Substitutions in a minibinder against an Imm33 domain protein

The target was an immunity protein Imm33 domain-containing protein from Actinomycetes, possibly a single domain of it.

Target sequence: MWFGDLAKAAIVSARVARDGVPAGWLYREDPDHDGDSGWRVFAGDESQEYVDDSANAAVVPLRDLIKAEPALEELFEAPSGSAFERGADGFVKAER

Starting binder sequence: SPEEAEALRREVYRIILTLYHLKSSYERGLVSAEELIEKLEEFIEDAERLLEMAERLGSEEYARILRRKIREAEELIEELERMLA

Modelled complex:
């Protein structure tokens, strides 16, 4: 995997990508293809019905997510299997 | 067709997000193990339909992704069933 490759993309809920809601939880799985960072990003308020609608999924380069929310940059360095949840004082590592 | 390929792409992204959202719902205690199994079975049916579309369109990349997600869901069902036995 390309270290620090911010041109790679995440798959992101439209709540974050389109509606501008700050990321509320995110996890990294093994990439599915070369352009995939493995990051999956949610606001945290999505219902199953919302997520089940393909109009509500977006592909966003990591650099664009960082531009909107700079705190994500250091999180994106975490290896596959990592998960983070927004707490009162910032992101905390979540138990998988 | 280009329209079918675009639709498949969006559906594959949806499938990827849906599987993790289901897992998270269970981990958070929002659904029971039995409820998660039912939802995973529905997820597999949905993903299998999309896999057939990917194969028809010759999209080996998406077919590979879909097969992997189906296997992940099947393995989780097996684990949950052992836990409930």
């Amino acid at each position: 995997m390309w270290f620090g490759d911010l041109a790679k993309a995440a798959i992101v809920s439209a709540r974050v990508a389109r509606d501008g809601v700050p990321a509320g939880w995110l996890y990294r799985e093994d990439p599915d293809h070369d352009g995939d960072s493995g990051w999956r990003v949610f606001a945290g308020d999505e219902s199953q019905e919302y997520v089940d609608d393909s109009a509500n999924a977006a592909v966003v380069p990591l650099r664009d997510l960082i531009k909107a929310e700079p705190a994500l940059e250091e999180l994106f360095e975490a290896p596959s299997g990592s998960a983070f949840e927004r707490g009162a004082d910032g992101f905390v590592k979540a138990e998988r | 067709s280009p329209e079918e390929a675009e639709a498949l792409r969006r559906e594959v992204y949806r499938i990827i997000l849906t599987l993790y959202h289901l897992k998270s719902s269970y981990e958070r205690g929002l659904v029971s193990a039995e409820e998660l199994i039912e939802k995973l079975e529905e997820f597999i049916e949905d993903a299998e339909r999309l896999l057939e579309m990917a194969e028809r369109l010759g999209s080996e990349e998406y077919a590979r992704i879909l097969r992997r997600k189906i296997r992940e869901a099947e393995e989780l069902i097996e684990e949950l069933e052992r836990m409930l036995a």

All structures and binding changes here were predicted by a computational model, not measured.

1. E11R, L17E and R28M were predicted to diminish binding sharply relative to the starting design. Binder Leu17 had rested against target Ile11, Phe42 and Ala57, a nonpolar patch where a carboxylate would probably be costly to bury. The binder docked differently, with none of the three new residues in steady contact. The starting design remained the parent sequence.

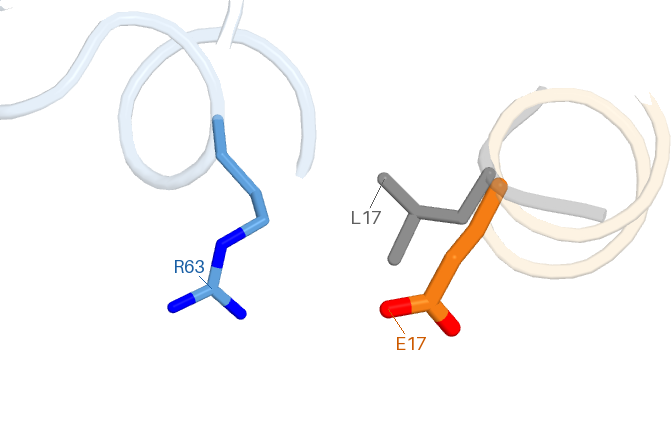
L17E near target Arg63, with the old binder laid onto the new pose (old side chain gray, new one orange, target residues blue). The close-ups each come from a single predicted structure, whose polar contacts are dashed; the text counts only contacts that most of the models share.

2. With R14E, Y20N and K39R, predicted affinity decreased greatly. Binder Glu14 put a negative charge beside target Asp52, where arginine had been complementary. Binder Asn20 reached target Glu29 but lost the tyrosine's contact with target Tyr27, and position 39 gave up its hydrogen bond to target Gln48. The pose shifted, and any of the three could have contributed.

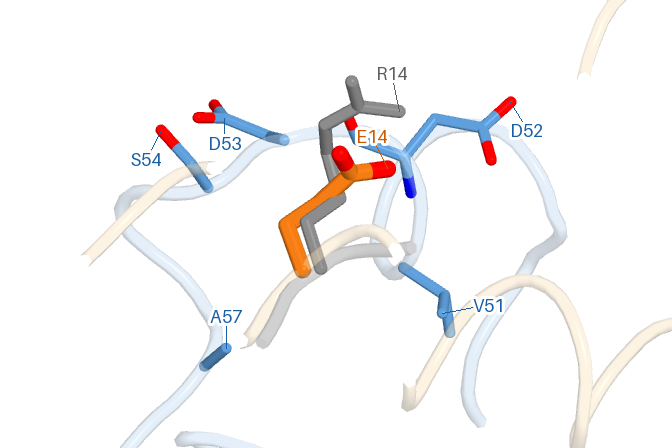
R14E beside target Asp52, Asp53 and Ser54.

3. The I16S, E27D, K69E mutant was inferior by the score. Binder Lys69 had formed a salt bridge with target Glu29, whereas glutamate faced likely repulsion from target Glu29 and Asp32. Binder Ser16 only grazed target Ile11 and Arg40, which isoleucine had packed against. Position 27 stayed marginal.

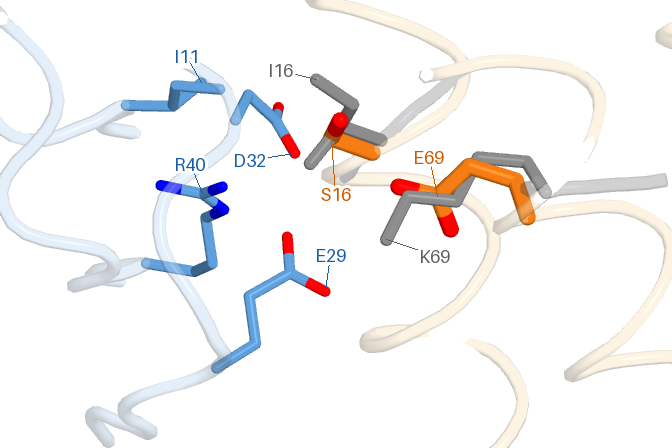
I16S and K69E with target Ile11, Glu29, Asp32 and Arg40.

4. Y20Q, Y26E and E27W were expected to enhance affinity. Binder Glu27 had hardly reached target Arg96, but tryptophan spread across target Trp25, Tyr27, Ala83 and Ala94 through Arg96. Binder Gln20 kept the contacts with target Tyr27 and Phe42 and added Arg40, while binder Glu26 had no steady partner. The broad indole surface seemed the likeliest source of the gain, although it was not tested alone. This mutant became the parent sequence.

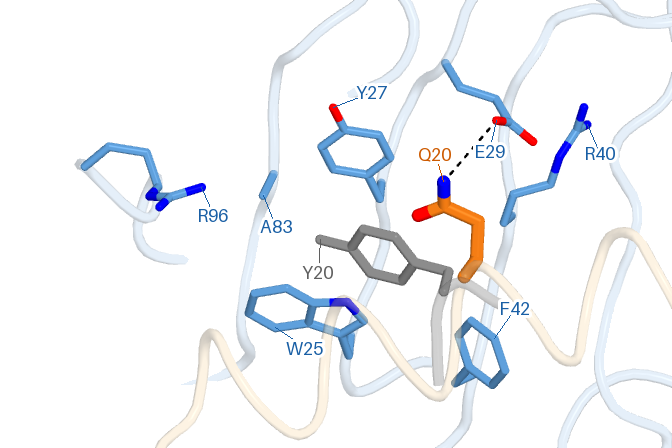
Y20Q among target Tyr27, Arg40 and Phe42.

5. R14E, I16T and E61D were predicted to be strongly deleterious. In a different pose, binder position 14 left target Asp52 and Asp53 for a salt bridge with target Arg96, and position 16 left target Ile11. Charge reversal beside the acidic loop may again have disfavored the original arrangement.

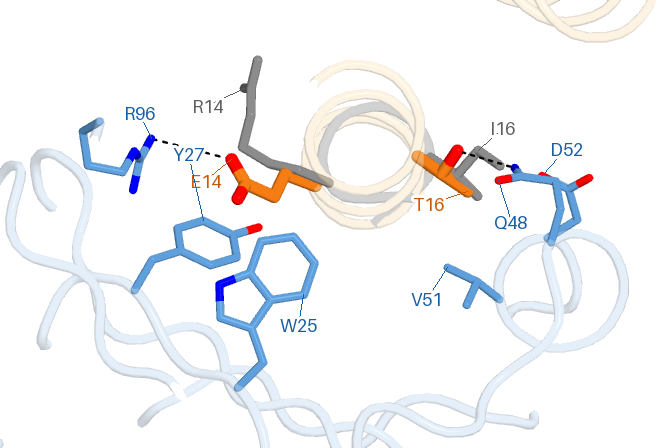
R14E and I16T with target Trp25, Gln48 and Arg96, the old binder laid onto the new pose.

6. Predicted affinity decreased with R10K, Y13I and I16A. Binder Tyr13 had touched target His33 and Val59, and binder Ile16 had covered target Ile11. Their smaller replacements ended up near target Phe42 and Val51, respectively, in another binding mode, suggesting that the original bulk helped seat the first helix.

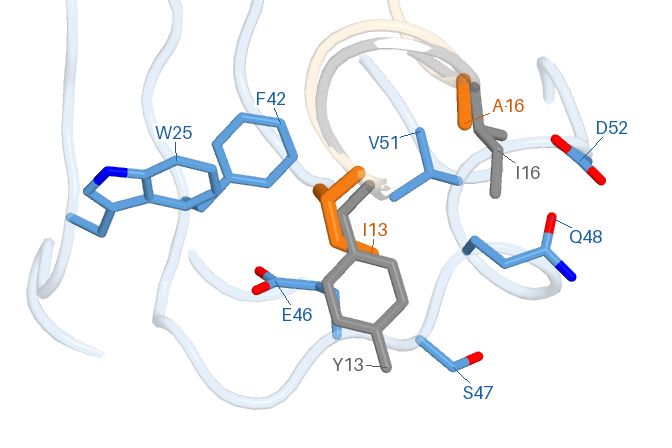
Y13I and I16A with target Trp25, Phe42 and Val51, the old binder superposed on the new pose.

7. R14M, W27M and K39L were expected to reduce affinity substantially. They removed the binder's arginine beside target Asp52, its indole against target Trp25 and its hydrogen bond donor to target Gln48. The mutant could not be placed reliably, so contacts could not show which loss mattered.

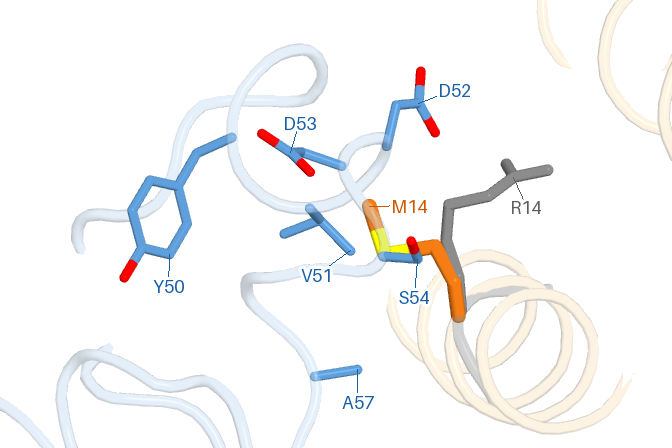
R14M near target Asp52, Asp53 and Ser54, with the mutant laid onto the parent's pose.

8. Y13F, I16W and Q20I gave a far inferior score. Binder Trp16 hydrogen-bonded to target Asp32, and binder Ile20 kept the glutamine's neighbors. However, binder Phe13 left target His33 and Val59, binder Arg14 lost target Asp52 and Asp53, and binder Glu11 lost target Ser54. Accommodating the new side chains may have cost contacts elsewhere along the helix.

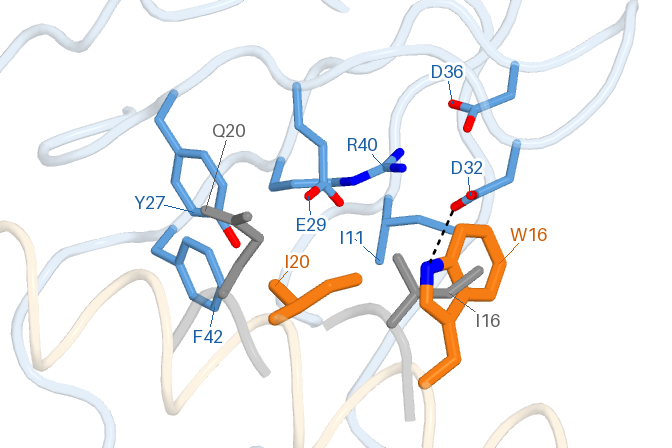
Q20I and I16W against target Ile11, Tyr27, Asp32 and Arg40.

9. A large decrease in predicted affinity followed R14L, H21L and K39Q. Binder His21 had fitted among target Phe42, Gln48 and Val51 while hydrogen-bonding to the backbone of target Glu46, a bond that a leucine side chain cannot make. With no dependable pose, that explanation remained tentative.

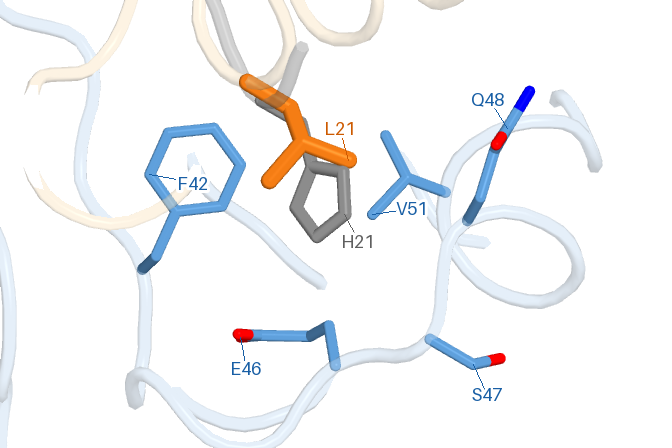
H21L near target Phe42, Glu46 and Gln48, with the mutant placed in the parent's pose.

10. L17E, H21F and E61D were predicted to diminish binding severely. Binder positions 17 and 21 abandoned the patch around target Phe42 for the target's N-terminal Met1, Trp2 and Phe3. As in the first mutant, glutamate at 17 accompanied a changed pose, consistent with a need for a nonpolar residue there.

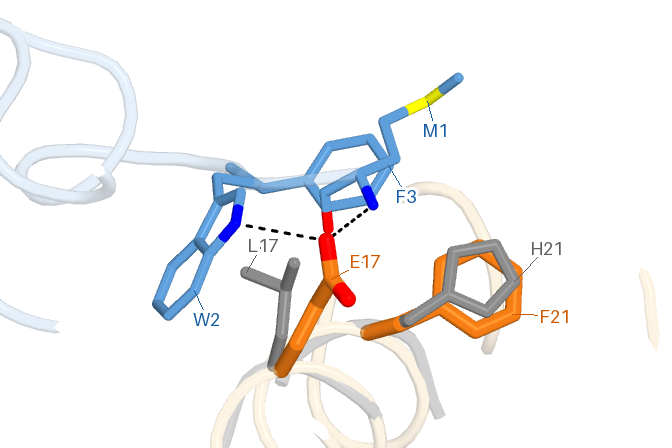
L17E and H21F with target Met1, Trp2 and Phe3, the old binder laid onto the new pose.

11. L17I, S24A and E61D were predicted to be deleterious. Binder Ile17 kept target Ile11 and Phe42 and gained Val12, but lost Ser13, Val51 and Ala57. Binder Ala24 still touched target Trp25, while binder Tyr13 lost target His33. Shape may therefore have mattered at 17 as well as hydrophobicity.

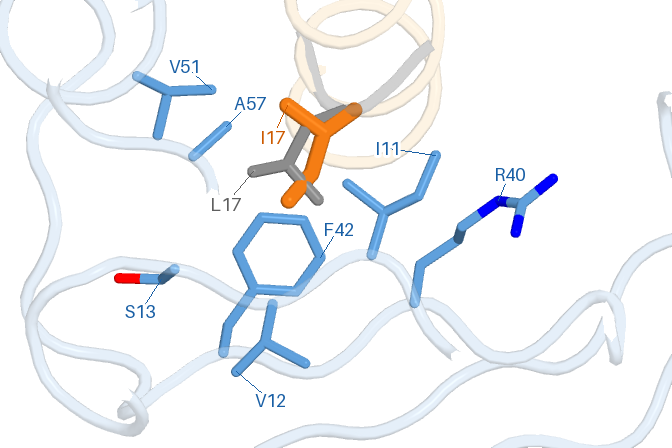
L17I among target Ile11, Val12, Phe42, Val51 and Ala57.

12. I16V, E61Y and K69A were expected to reduce affinity greatly. Alanine could not replace the salt bridges from binder Lys69 to target Glu29 and Asp32, and valine offered less surface to target Ile11. Both were plausible costs, but the model found no convincing placement.

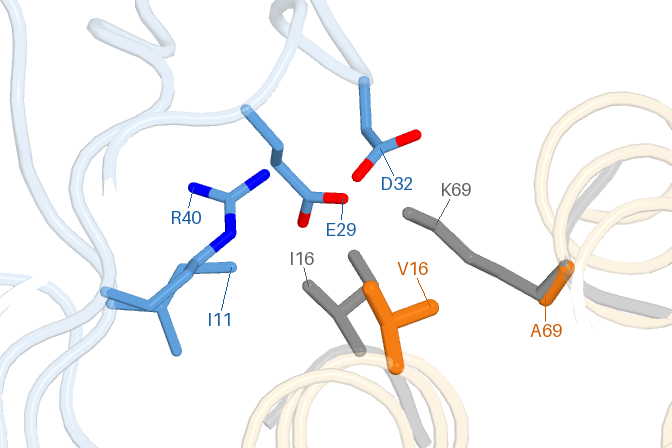
I16V and K69A near target Ile11, Glu29 and Asp32, with the mutant laid onto the parent's pose.

13. The L22F, W27F, R28K mutant scored as inferior to the parent sequence. Binder Arg28 had lain against target Trp25, bonded to the backbone of target Gly44 and paired with target Glu85. Lysine kept the charge but no steady contact, and both phenylalanines settled by target Asp32 in a different pose.

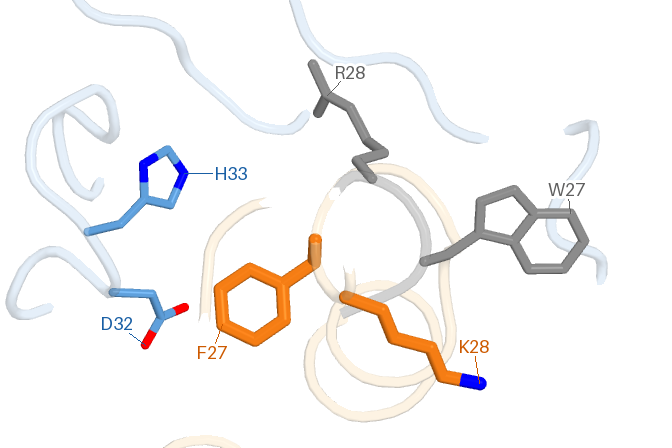
W27F and R28K with target Asp32 and His33, the old binder superposed on the new pose.

14. Predicted affinity decreased steeply with E11Q, R14Y and R68L. In the parent, these binder positions had engaged target Ser54, Asp52 and Asp32, respectively. Removing two arginines probably weakened the charge match with the acidic loops, though no trustworthy pose emerged to confirm it.

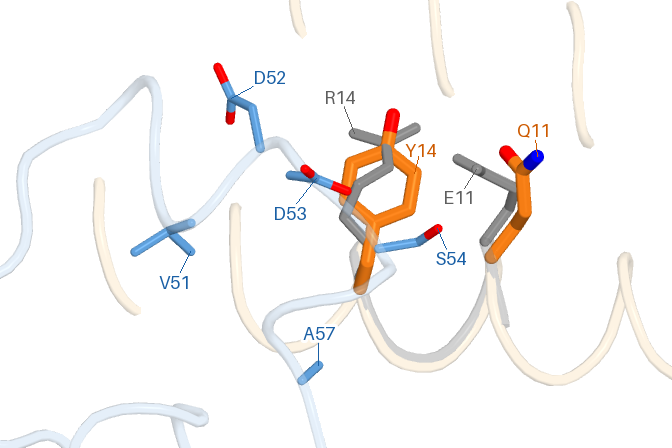
R14Y and E11Q near target Asp52, Asp53 and Ser54.

15. T18S, K39L and S59D were predicted to boost binding. Binder Ser18 preserved threonine's hydrogen bonds to target Val51 and Asp52 and added one from its backbone to target Gln48. Binder Leu39 let go of that glutamine, but binder His21 and Leu22 made new contacts with it, so rearrangement there may have helped. Binder Asp59 had no steady contact. All three substitutions entered the parent sequence.

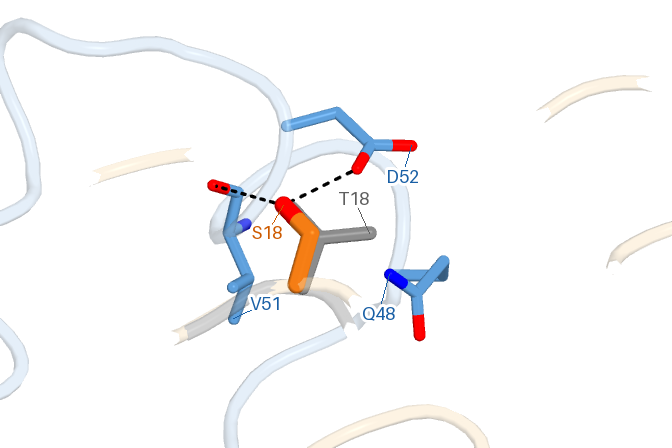
T18S beside target Gln48, Val51 and Asp52.

16. E26T, R28E and I65V were expected to reduce affinity. Binder Glu26 had by then formed a salt bridge with target Arg96, which threonine lost. Binder Glu28 lost the arginine's hold on target Trp25 and Gly44, and binder Trp27 slipped off target Trp25 and Tyr27, suggesting that its neighbors helped position it. Binder Val65 still touched target Asp32.

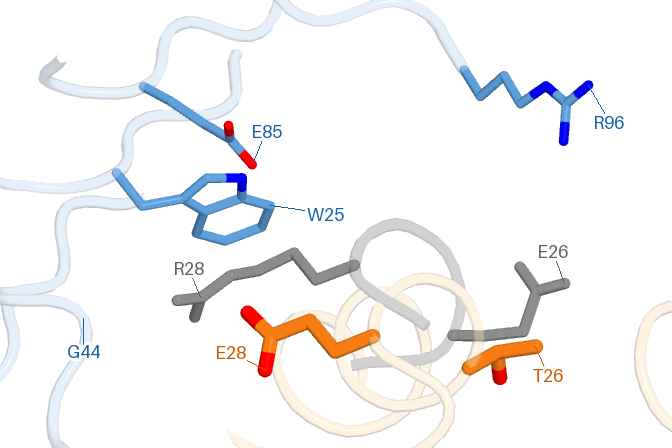
R28E and E26T with target Trp25, Gly44, Glu85 and Arg96.

17. R10I, L22V and E61Q were predicted to be neutral. Binder positions 10 and 61 had made only glancing contacts, and binder Val22 still lay against target Gln48, which probably explained the tolerance. The parent sequence was retained.

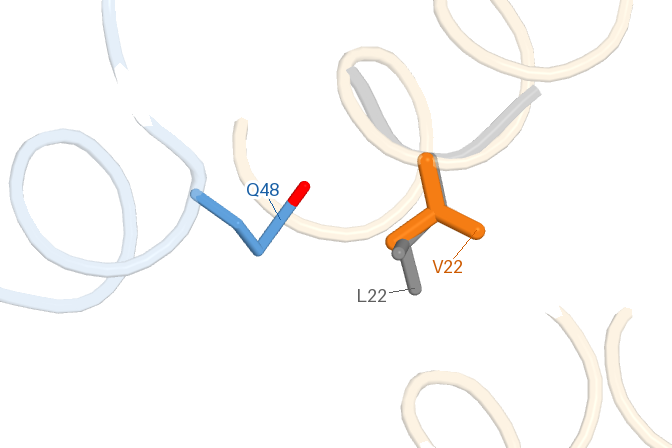
L22V beside target Gln48.

18. With L17F, L22I and E72Q, predicted affinity increased. Binder Phe17 retained target Ile11, Phe42, Val51 and Ala57 and also reached Val12, Ser13, Arg40 and Val41, apparently filling the site more completely. Binder Ile22 stayed against target Gln48, now joined by binder Leu39. E72Q removed a negative charge near target Glu29 and Asp32. Packing and reduced repulsion could both have contributed, and all three substitutions were carried forward.

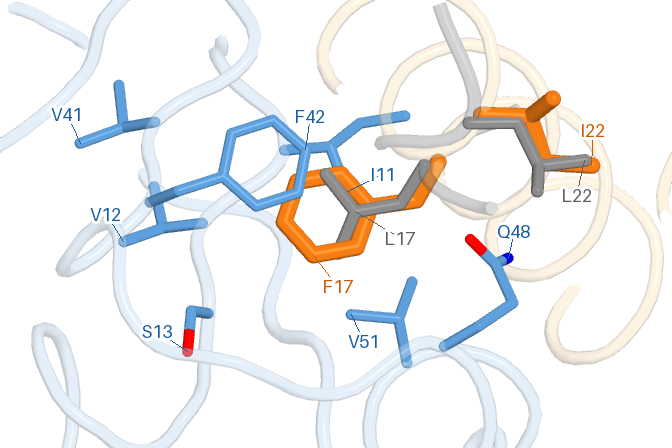
L17F and L22I with target Ile11, Phe42, Gln48 and Val51.

19. E11M, I22H and L39F were predicted to be highly deleterious. Binder His22 gained a hydrogen bond to target Gln48, but binder Phe39 scarcely reached that residue and binder Met11 lost the bond to target Ser54. Binder Tyr13 and Ile16 also shed contacts, and together these losses may have outweighed the new bond.

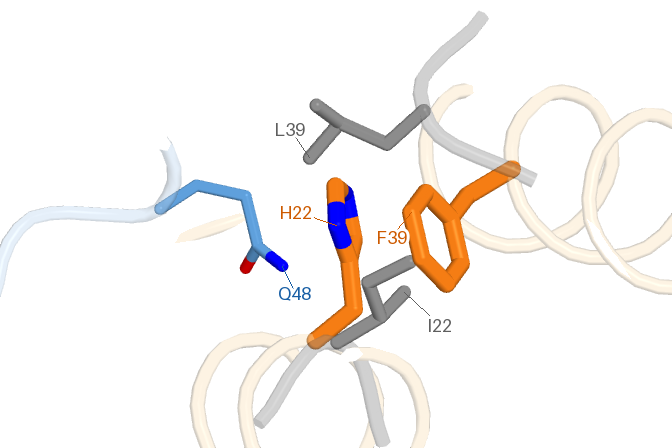
I22H and L39F around target Gln48.

Mutant 18 was the best design overall and far superior to the start by the score. It carried L17F, T18S, Y20Q, L22I, Y26E, E27W, K39L, S59D and E72Q.

Final binder sequence: SPEEAEALRREVYRIIFSLQHIKSSEWRGLVSAEELIELLEEFIEDAERLLEMAERLGDEEYARILRRKIRQAEELIEELERMLA

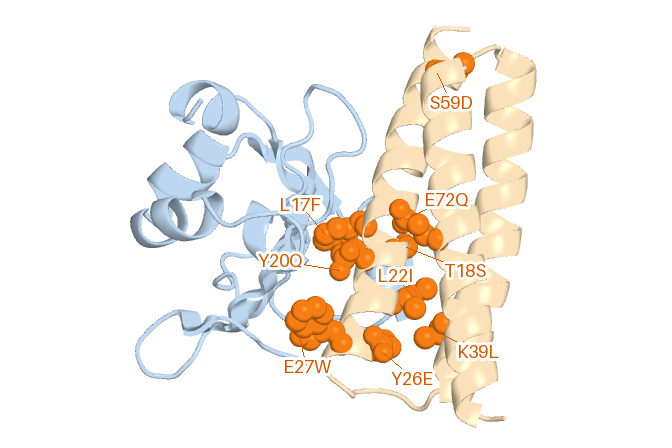
The final complex, with the target pale blue, the binder pale orange and side chains that differ from the start as orange spheres.

Because substitutions came in groups, preferences at single positions remained inferences. The predictions favored an interface carried by the binder's first helix, with phenylalanine at 17 over target Ile11 and Phe42, and tryptophan at 27 against target Trp25, Tyr27 and Arg96. Binder Tyr13, Ile16 and Gln20 supplied further packing. Around target Gln48, the favored combination was hydrogen-bonding Ser18 and His21 on the binder, with aliphatic residues at 22 and 39.

At the edges, the predictions favored complementary polar groups: binder Arg14 by target Asp52, binder Arg28 by target Glu85, binder Arg68 and Lys69 by target Asp32, binder Glu26 by target Arg96, and binder Glu11 by target Ser54. They disfavored mutants that put glutamate at binder position 14, 17, 28 or 69, made Ile16 smaller or much larger, or replaced Arg14, His21 or Trp27.